Designing a minibinder against a plasmid-related protein

A histidine in a loop was the most distinctive residue of this site, an aromatic, hydrogen-bonding side chain beside a largely aliphatic surface. The target was a plasmid-related protein from Pseudomonadota, possibly a single domain of it, and the binder was a helical minibinder of 81 residues.

Target: MHGLRRPLRILVGLPQLAELLHHSPDGLRVALRTSQPYALQIRQARVKIGRRVYFRTADIASYLSQAAA

Starting binder: SPNKIFINILRKTQGLHELLFKILKKTKDKEEKEELKEIMEKLDKIAEKVIKKFAKNGMGDPAKRAKEAVKKFKEIRKEIS

Here is the predicted structure of the unmutated complex.
């Protein structure tokens, strides 16, 4: 068991993120396929684990920080 | 329009803060707890920035609610210190 950090421990699922961003889950999926800057930022937080899609909370906080600037 | 933007950012920030607090209450791993606290501190700073922009652009019930939310964030962090 070698030196892997666990950066993925603090994750949210797509339905939770959609609720947080005031999207339906399908609405968020569609939005994330666009080339808009906010979609690119949120996609950078995305992690697939098996068939499920998750998002790193630290990266979502960074997105909110930039949106607040 | 600027108030709507700031309200939406504050609501999203508060939502994430609440979600992370729920995870924090369940977490026993010390490193995971520290990562959660760091992210929640960042969210506190974001909320404070939004409040300052509210004050600059106008006052009202949304600004009061935003200030109360920031106070609650700080109280939560104090309890988990």

Every structure and binding effect described here came from computation rather than experiment. The binder faced the target with its first two helices. Each mutant was made from the best design so far, called the incumbent, and compared with it.

1. I9F replaced the binder's Ile9, which lay in helix 1 against the target's Ala67 and Ala68. In predicted binding, the mutant fell far below the incumbent. No reliable bound arrangement emerged, perhaps because a rigid ring could not fit where the helix approached these alanines so closely.

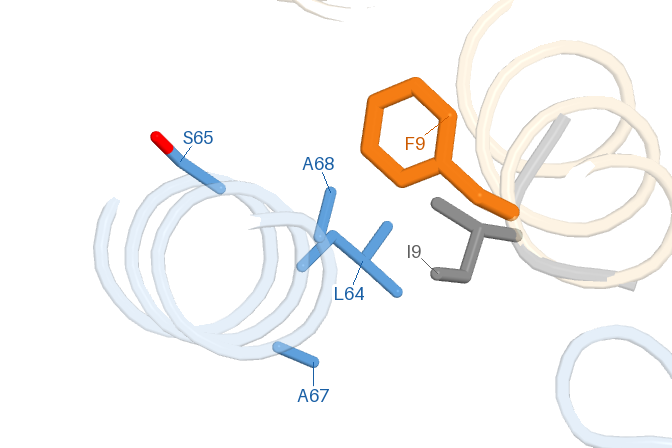
I9F near target Leu64, Ala67 and Ala68, with the old side chain gray, the new one orange and target residues blue, as in every close-up. Dashes in these pictures mark polar contacts in a single prediction; the description keeps to bonds found in a majority of the models.

2. L43F changed the binder's Leu43, in helix 2, which rested on the target's Ala61. This binder was predicted to bind much more weakly than the incumbent. Its placement became uncertain. Phenylalanine is hydrophobic like leucine, so the likely problem was its size and shape.

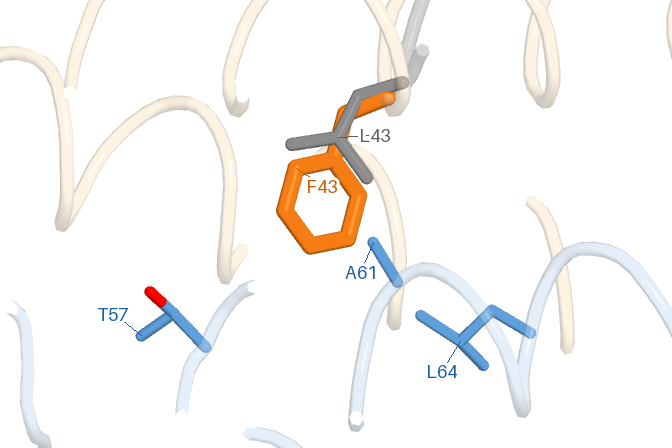
L43F beside target Thr57, Ala61 and Leu64.

3. L20K put lysine in place of the binder's Leu20, a helix 1 residue touching the target's Thr57. The mutation was expected to leave the binder far less able to bind. No convincing complex formed in the model, plausibly because a charge had entered a spot where it would lose water without gaining a partner.

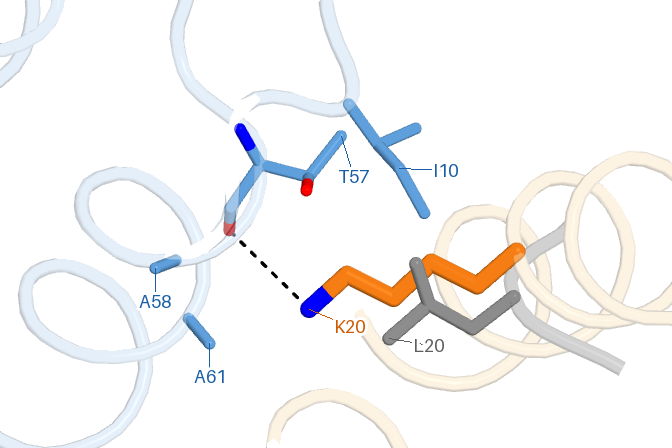
L20K among target Ile10, Thr57, Ala58 and Ala61.

4. F21L altered the binder's Phe21, in helix 1, which had no steady contact with the target. The computed consequence for complex formation was a gain, and the mutant became the incumbent. Leu21 made no steady contact either, so the interface did not explain the result. Better packing within the binder was one possibility.

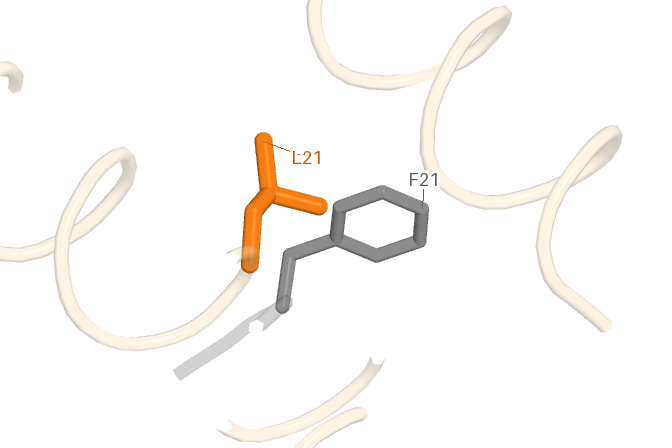
F21L, with no target residue near enough to be drawn.

5. L16V shortened the binder's Leu16, which reached from helix 1 to the target's Leu20, Ile60 and Ala61. The mutant's modelled binding badly underperformed the incumbent's. It had no dependable docking position. Valine probably lacked the reach to fill this hydrophobic patch, and its branching near the backbone also suits helices less well.

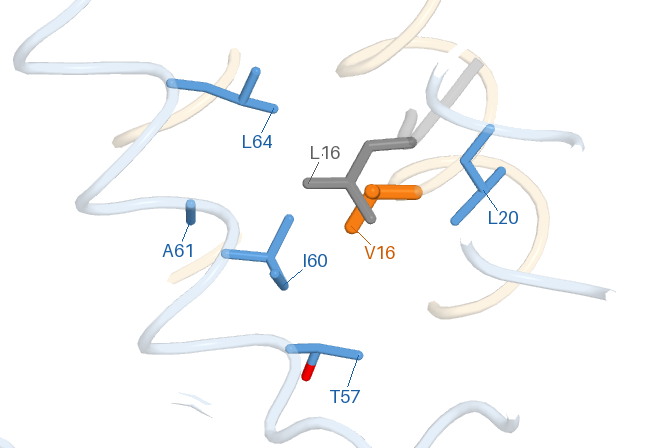
L16V facing target Leu20, Thr57, Ile60, Ala61 and Leu64.

6. G15L added a side chain at the binder's Gly15, in helix 1, which only grazed the target's Leu20. This binder was predicted to bind about as strongly as the incumbent, which was retained. The new leucine also just grazed that residue, while the binder's Leu16 traded target Ile60 and Ala61 for Thr57. The extra bulk apparently found little surface to cover.

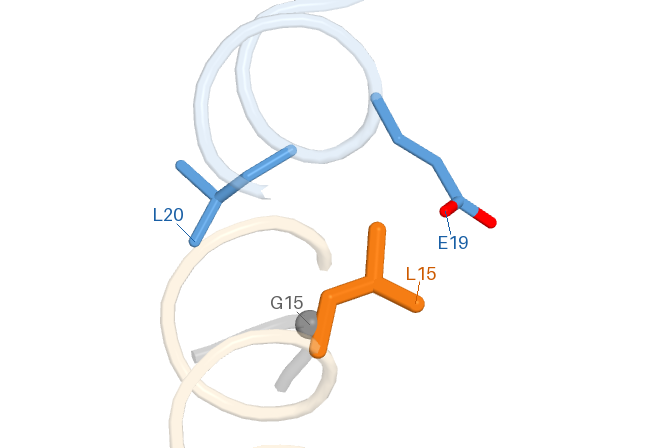
G15L near target Glu19 and Leu20.

7. F6L+R11N+K12M changed three residues in the binder's helix 1. Phe6 had touched target Ala68, Arg11 had hydrogen-bonded to target His22, and Lys12 had lain on target Leu21 and Leu64. The mutant was expected to be about as able to bind, and the incumbent stayed. Leu6 and Asn11 made no steady contacts, suggesting that the old ones were dispensable. Met12 kept both leucine contacts, as though lysine had served mainly through its hydrocarbon stem.

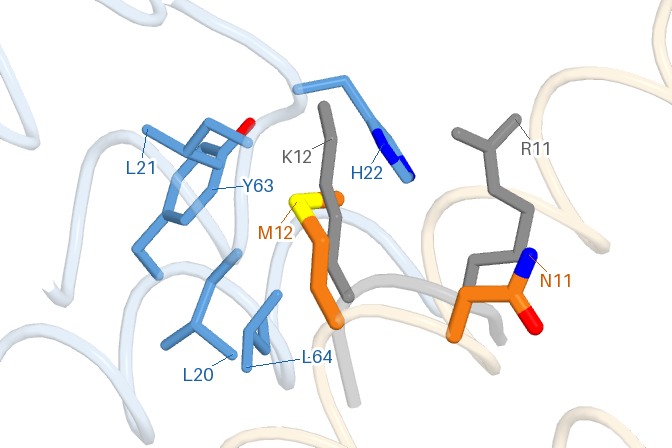
K12M and R11N near target Leu20, Leu21, His22 and Leu64.

8. F6G+L16Q+K42F replaced the binder's Phe6, on target Ala68, its Leu16, on the hydrophobic patch, and its Lys42, which brushed target Ala61 and Ser62. The computed effect on complex formation was a large loss. The binder could not be placed with confidence. A polar amide at position 16 was a reasonable suspect, although the other mutations could have contributed.

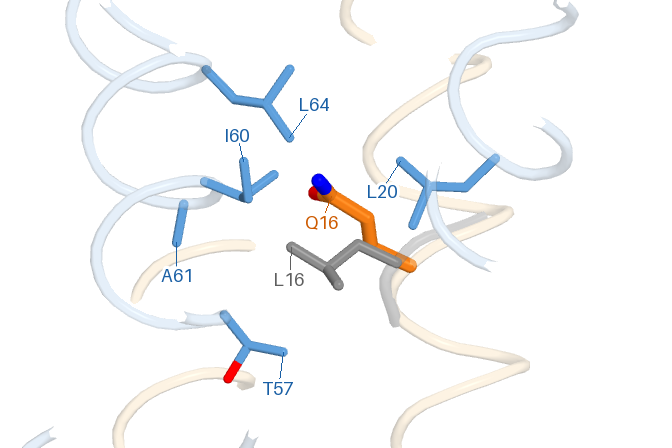
L16Q laid onto the incumbent's pose, near target Leu20, Ile60 and Ala61.

9. T13I changed the binder's Thr13, a helix 1 residue in slight contact with the target's Leu64. Predicted binding trailed the incumbent's by a wide margin. No trustworthy complex was found. So slight a contact explained little, though a larger hydrophobic group may have disturbed the fit between the helices.

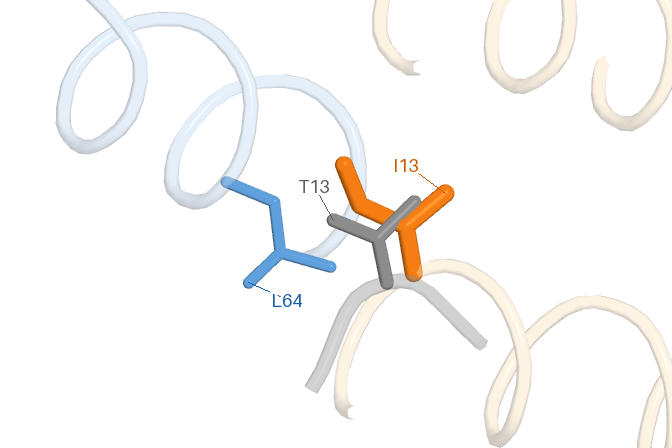
T13I beside target Leu64.

10. K12S+L36I+I46T replaced the binder's Lys12, on target Leu21 and Leu64, and two of its helix 2 residues: Leu36, on target Ile10, and Ile46, on target Leu64 and Ser65. This binder was predicted to bind more strongly and became the incumbent. Ile36 and Thr46 kept the old partners. Ser12 still touched Leu64 and hydrogen-bonded to His22 and the backbone of target Leu20, while the binder's Asn8 gained a backbone hydrogen bond to His22. A short hydroxyl side chain may have let helix 1 settle against that loop, but no mutation was tested alone.

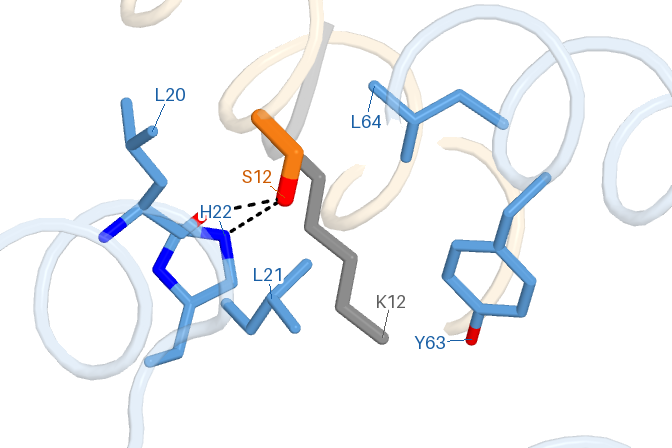
K12S near target Leu20, Leu21, His22 and Leu64.

11. L16E introduced an acid at the binder's Leu16, which now touched target Leu20, Thr57 and Ala61. The mutation was expected to leave the binder much less able to bind. The model gave no credible complex. Burying a carboxylate against this uncharged patch would probably be costly.

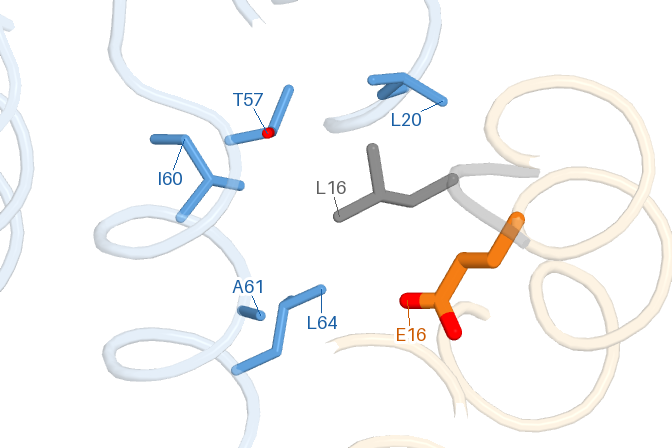
L16E laid onto the incumbent's pose, near target Leu20, Thr57 and Ala61.

12. N8E+R11S+E35D changed the binder's Asn8 and Arg11, both hydrogen-bonded to target His22, and its Glu35, which touched target Ile10 from helix 2. The computed result for complex formation was no real difference, so the incumbent stood. Glu8 still touched His22 and Ser11 hydrogen-bonded to it, but the bonds to it from binder positions 8 and 12 disappeared. Asp35 left Ile10 for a salt bridge with target Arg6. These exchanges may simply have balanced.

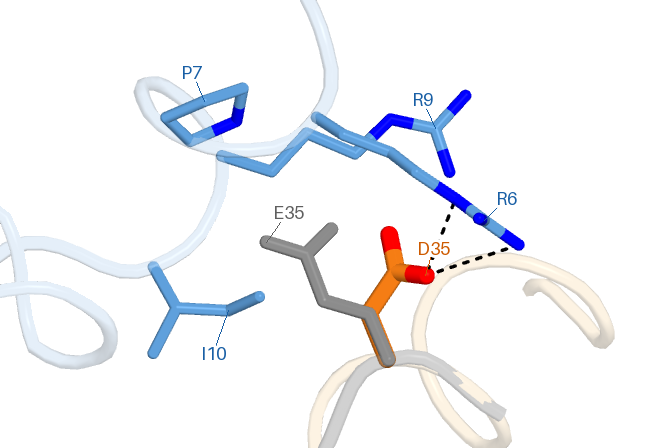
E35D near target Arg6, Arg9 and Ile10.

13. F6Y+T13L+K53L replaced the binder's Phe6, on target Ala68, its Thr13, just reaching target Leu64, and its Lys53, which skimmed target Ala68 and Ala69. The mutant's modelled binding underperformed the incumbent's. Leu13 now packed against Leu64, but the binder's Thr46 lost that residue, and its Glu35 and Lys49 lost Ile10 and Ala68, respectively. Tyr6 and Leu53 only brushed Ala68. Leu13 may have crowded helix 2 away, which would agree with T13I, though its effect was not isolated.

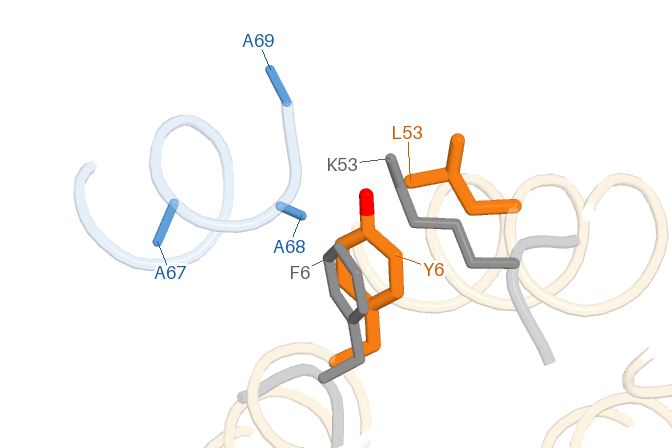
F6Y and K53L near target Ala67, Ala68 and Ala69.

14. R11A+L16S+K53D changed the binder's Arg11, bonded to target His22, its Leu16, on the hydrophobic patch, and its Lys53, near target Ala68 and Ala69. This binder was predicted to bind far more weakly. Its position on the target was unresolved. Since Arg11 had been replaceable before, the small, polar Ser16 seemed the likelier cause, with Asp53 possibly adding to it.

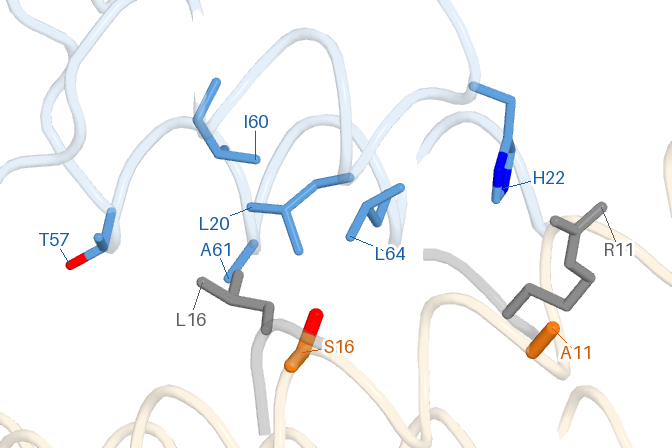
L16S and R11A laid onto the incumbent's pose, near target Leu20, His22, Ile60 and Ala61.

15. L16E+L20F+E32Q replaced the binder's Leu16 again, along with its Leu20, lightly touching target Ile10 and Thr57, and its Glu32, which touched Ile10 and formed a salt bridge with target Arg9. The mutant was expected to be far less able to bind. No reliable complex appeared. L16E alone had done the same, so little could be learned about the other mutations.

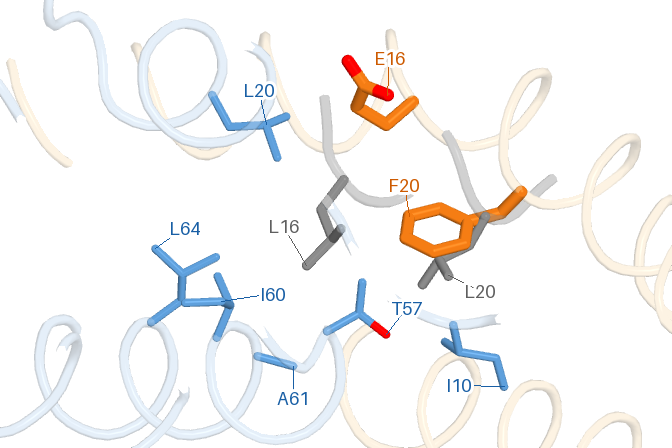
L16E and L20F laid onto the incumbent's pose, near target Ile10, Leu20, Thr57 and Ala61.

16. T13N+I23M+K64A changed the binder's Thr13, at the edge of target Leu64, and its Ile23 (helix 1) and Lys64 (helix 3), neither in steady contact with the target. The computed consequence was a gain in complex formation, making this mutant the incumbent. Asn13 still only grazed Leu64, Ala64 stayed clear of the target, and Met23 just reached target Ile10, Leu11 and Val12. The binder's Leu16, Leu19 and Leu20 regained packing on target Ile60, Val12 and Thr57, respectively. Helix 1 seemed better seated, though no single mutation could be credited.

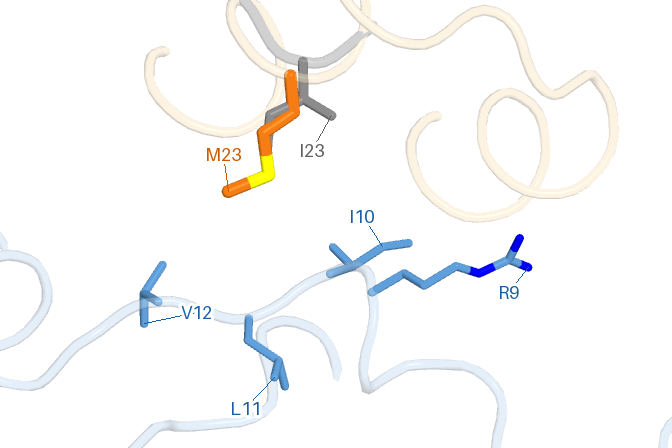
I23M beside target Arg9, Ile10, Leu11 and Val12.

17. I9L+E35D+G60K replaced the binder's Ile9, on target Ala67 and Ala68, its Glu35, on target Ile10, and its Gly60, in helix 3 away from the interface. Predicted binding roughly paralleled the incumbent's, and the mutations were not kept. Leu9 held both alanines and added target Leu64, which the binder's Ser12 gave up. Asp35 again paired with target Arg6, and Lys60 made no steady contact. Leucine apparently fitted where phenylalanine had not.

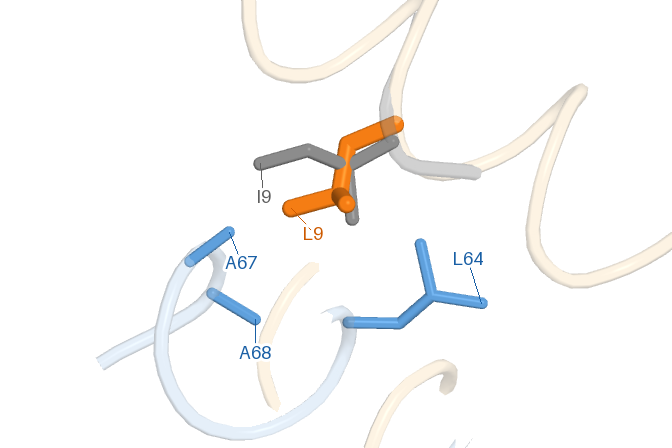
I9L near target Leu64, Ala67 and Ala68.

The best design was therefore mutant 16, carrying K12S+T13N+F21L+I23M+L36I+I46T+K64A. It had a confidently modelled interface and was predicted to bind far better than the starting design.

Final binder: SPNKIFINILRSNQGLHELLLKMLKKTKDKEEKEEIKEIMEKLDKTAEKVIKKFAKNGMGDPAARAKEAVKKFKEIRKEIS

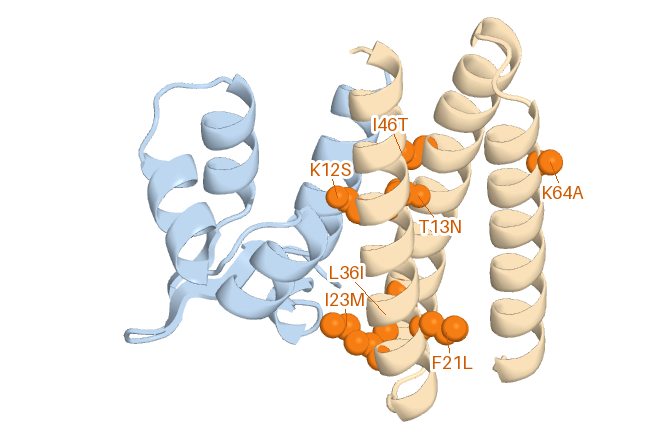
The whole final complex, with the target pale blue, the binder pale orange and side chains that differ from the start as orange spheres.

Overall, the predictions favored closely fitted aliphatic side chains at the center of this site. The clearest case was the binder's Leu16, against target Leu20, Thr57, Ile60 and Ala61: every mutant that replaced it fared far worse. Also favored were isoleucine or leucine at binder position 9 against Ala67 and Ala68, leucine at 20 against Thr57, and leucine at 43 against Ala61. The binder's Ile36 and Ile39 covered target Ile10, and its Leu19 covered Val12.

Around that center, the predictions favored modest polar residues at binder positions 12, 13 and 46, notably a serine that could bond to the backbone of target Leu20, although these arrived in combinations. Acidic residues near target Arg9 and lysines near Ser62, Ser65 and Ala69 completed the modelled rim. Contacts with His22 were adaptable, and a salt bridge to Arg6 came with no net gain. Leucine was preferred to phenylalanine at binder position 21, outside the interface. The things to avoid, by these predictions, were phenylalanine at 9 or 43, lysine at 20, larger hydrophobic residues at 13, and anything shorter, polar or charged at 16.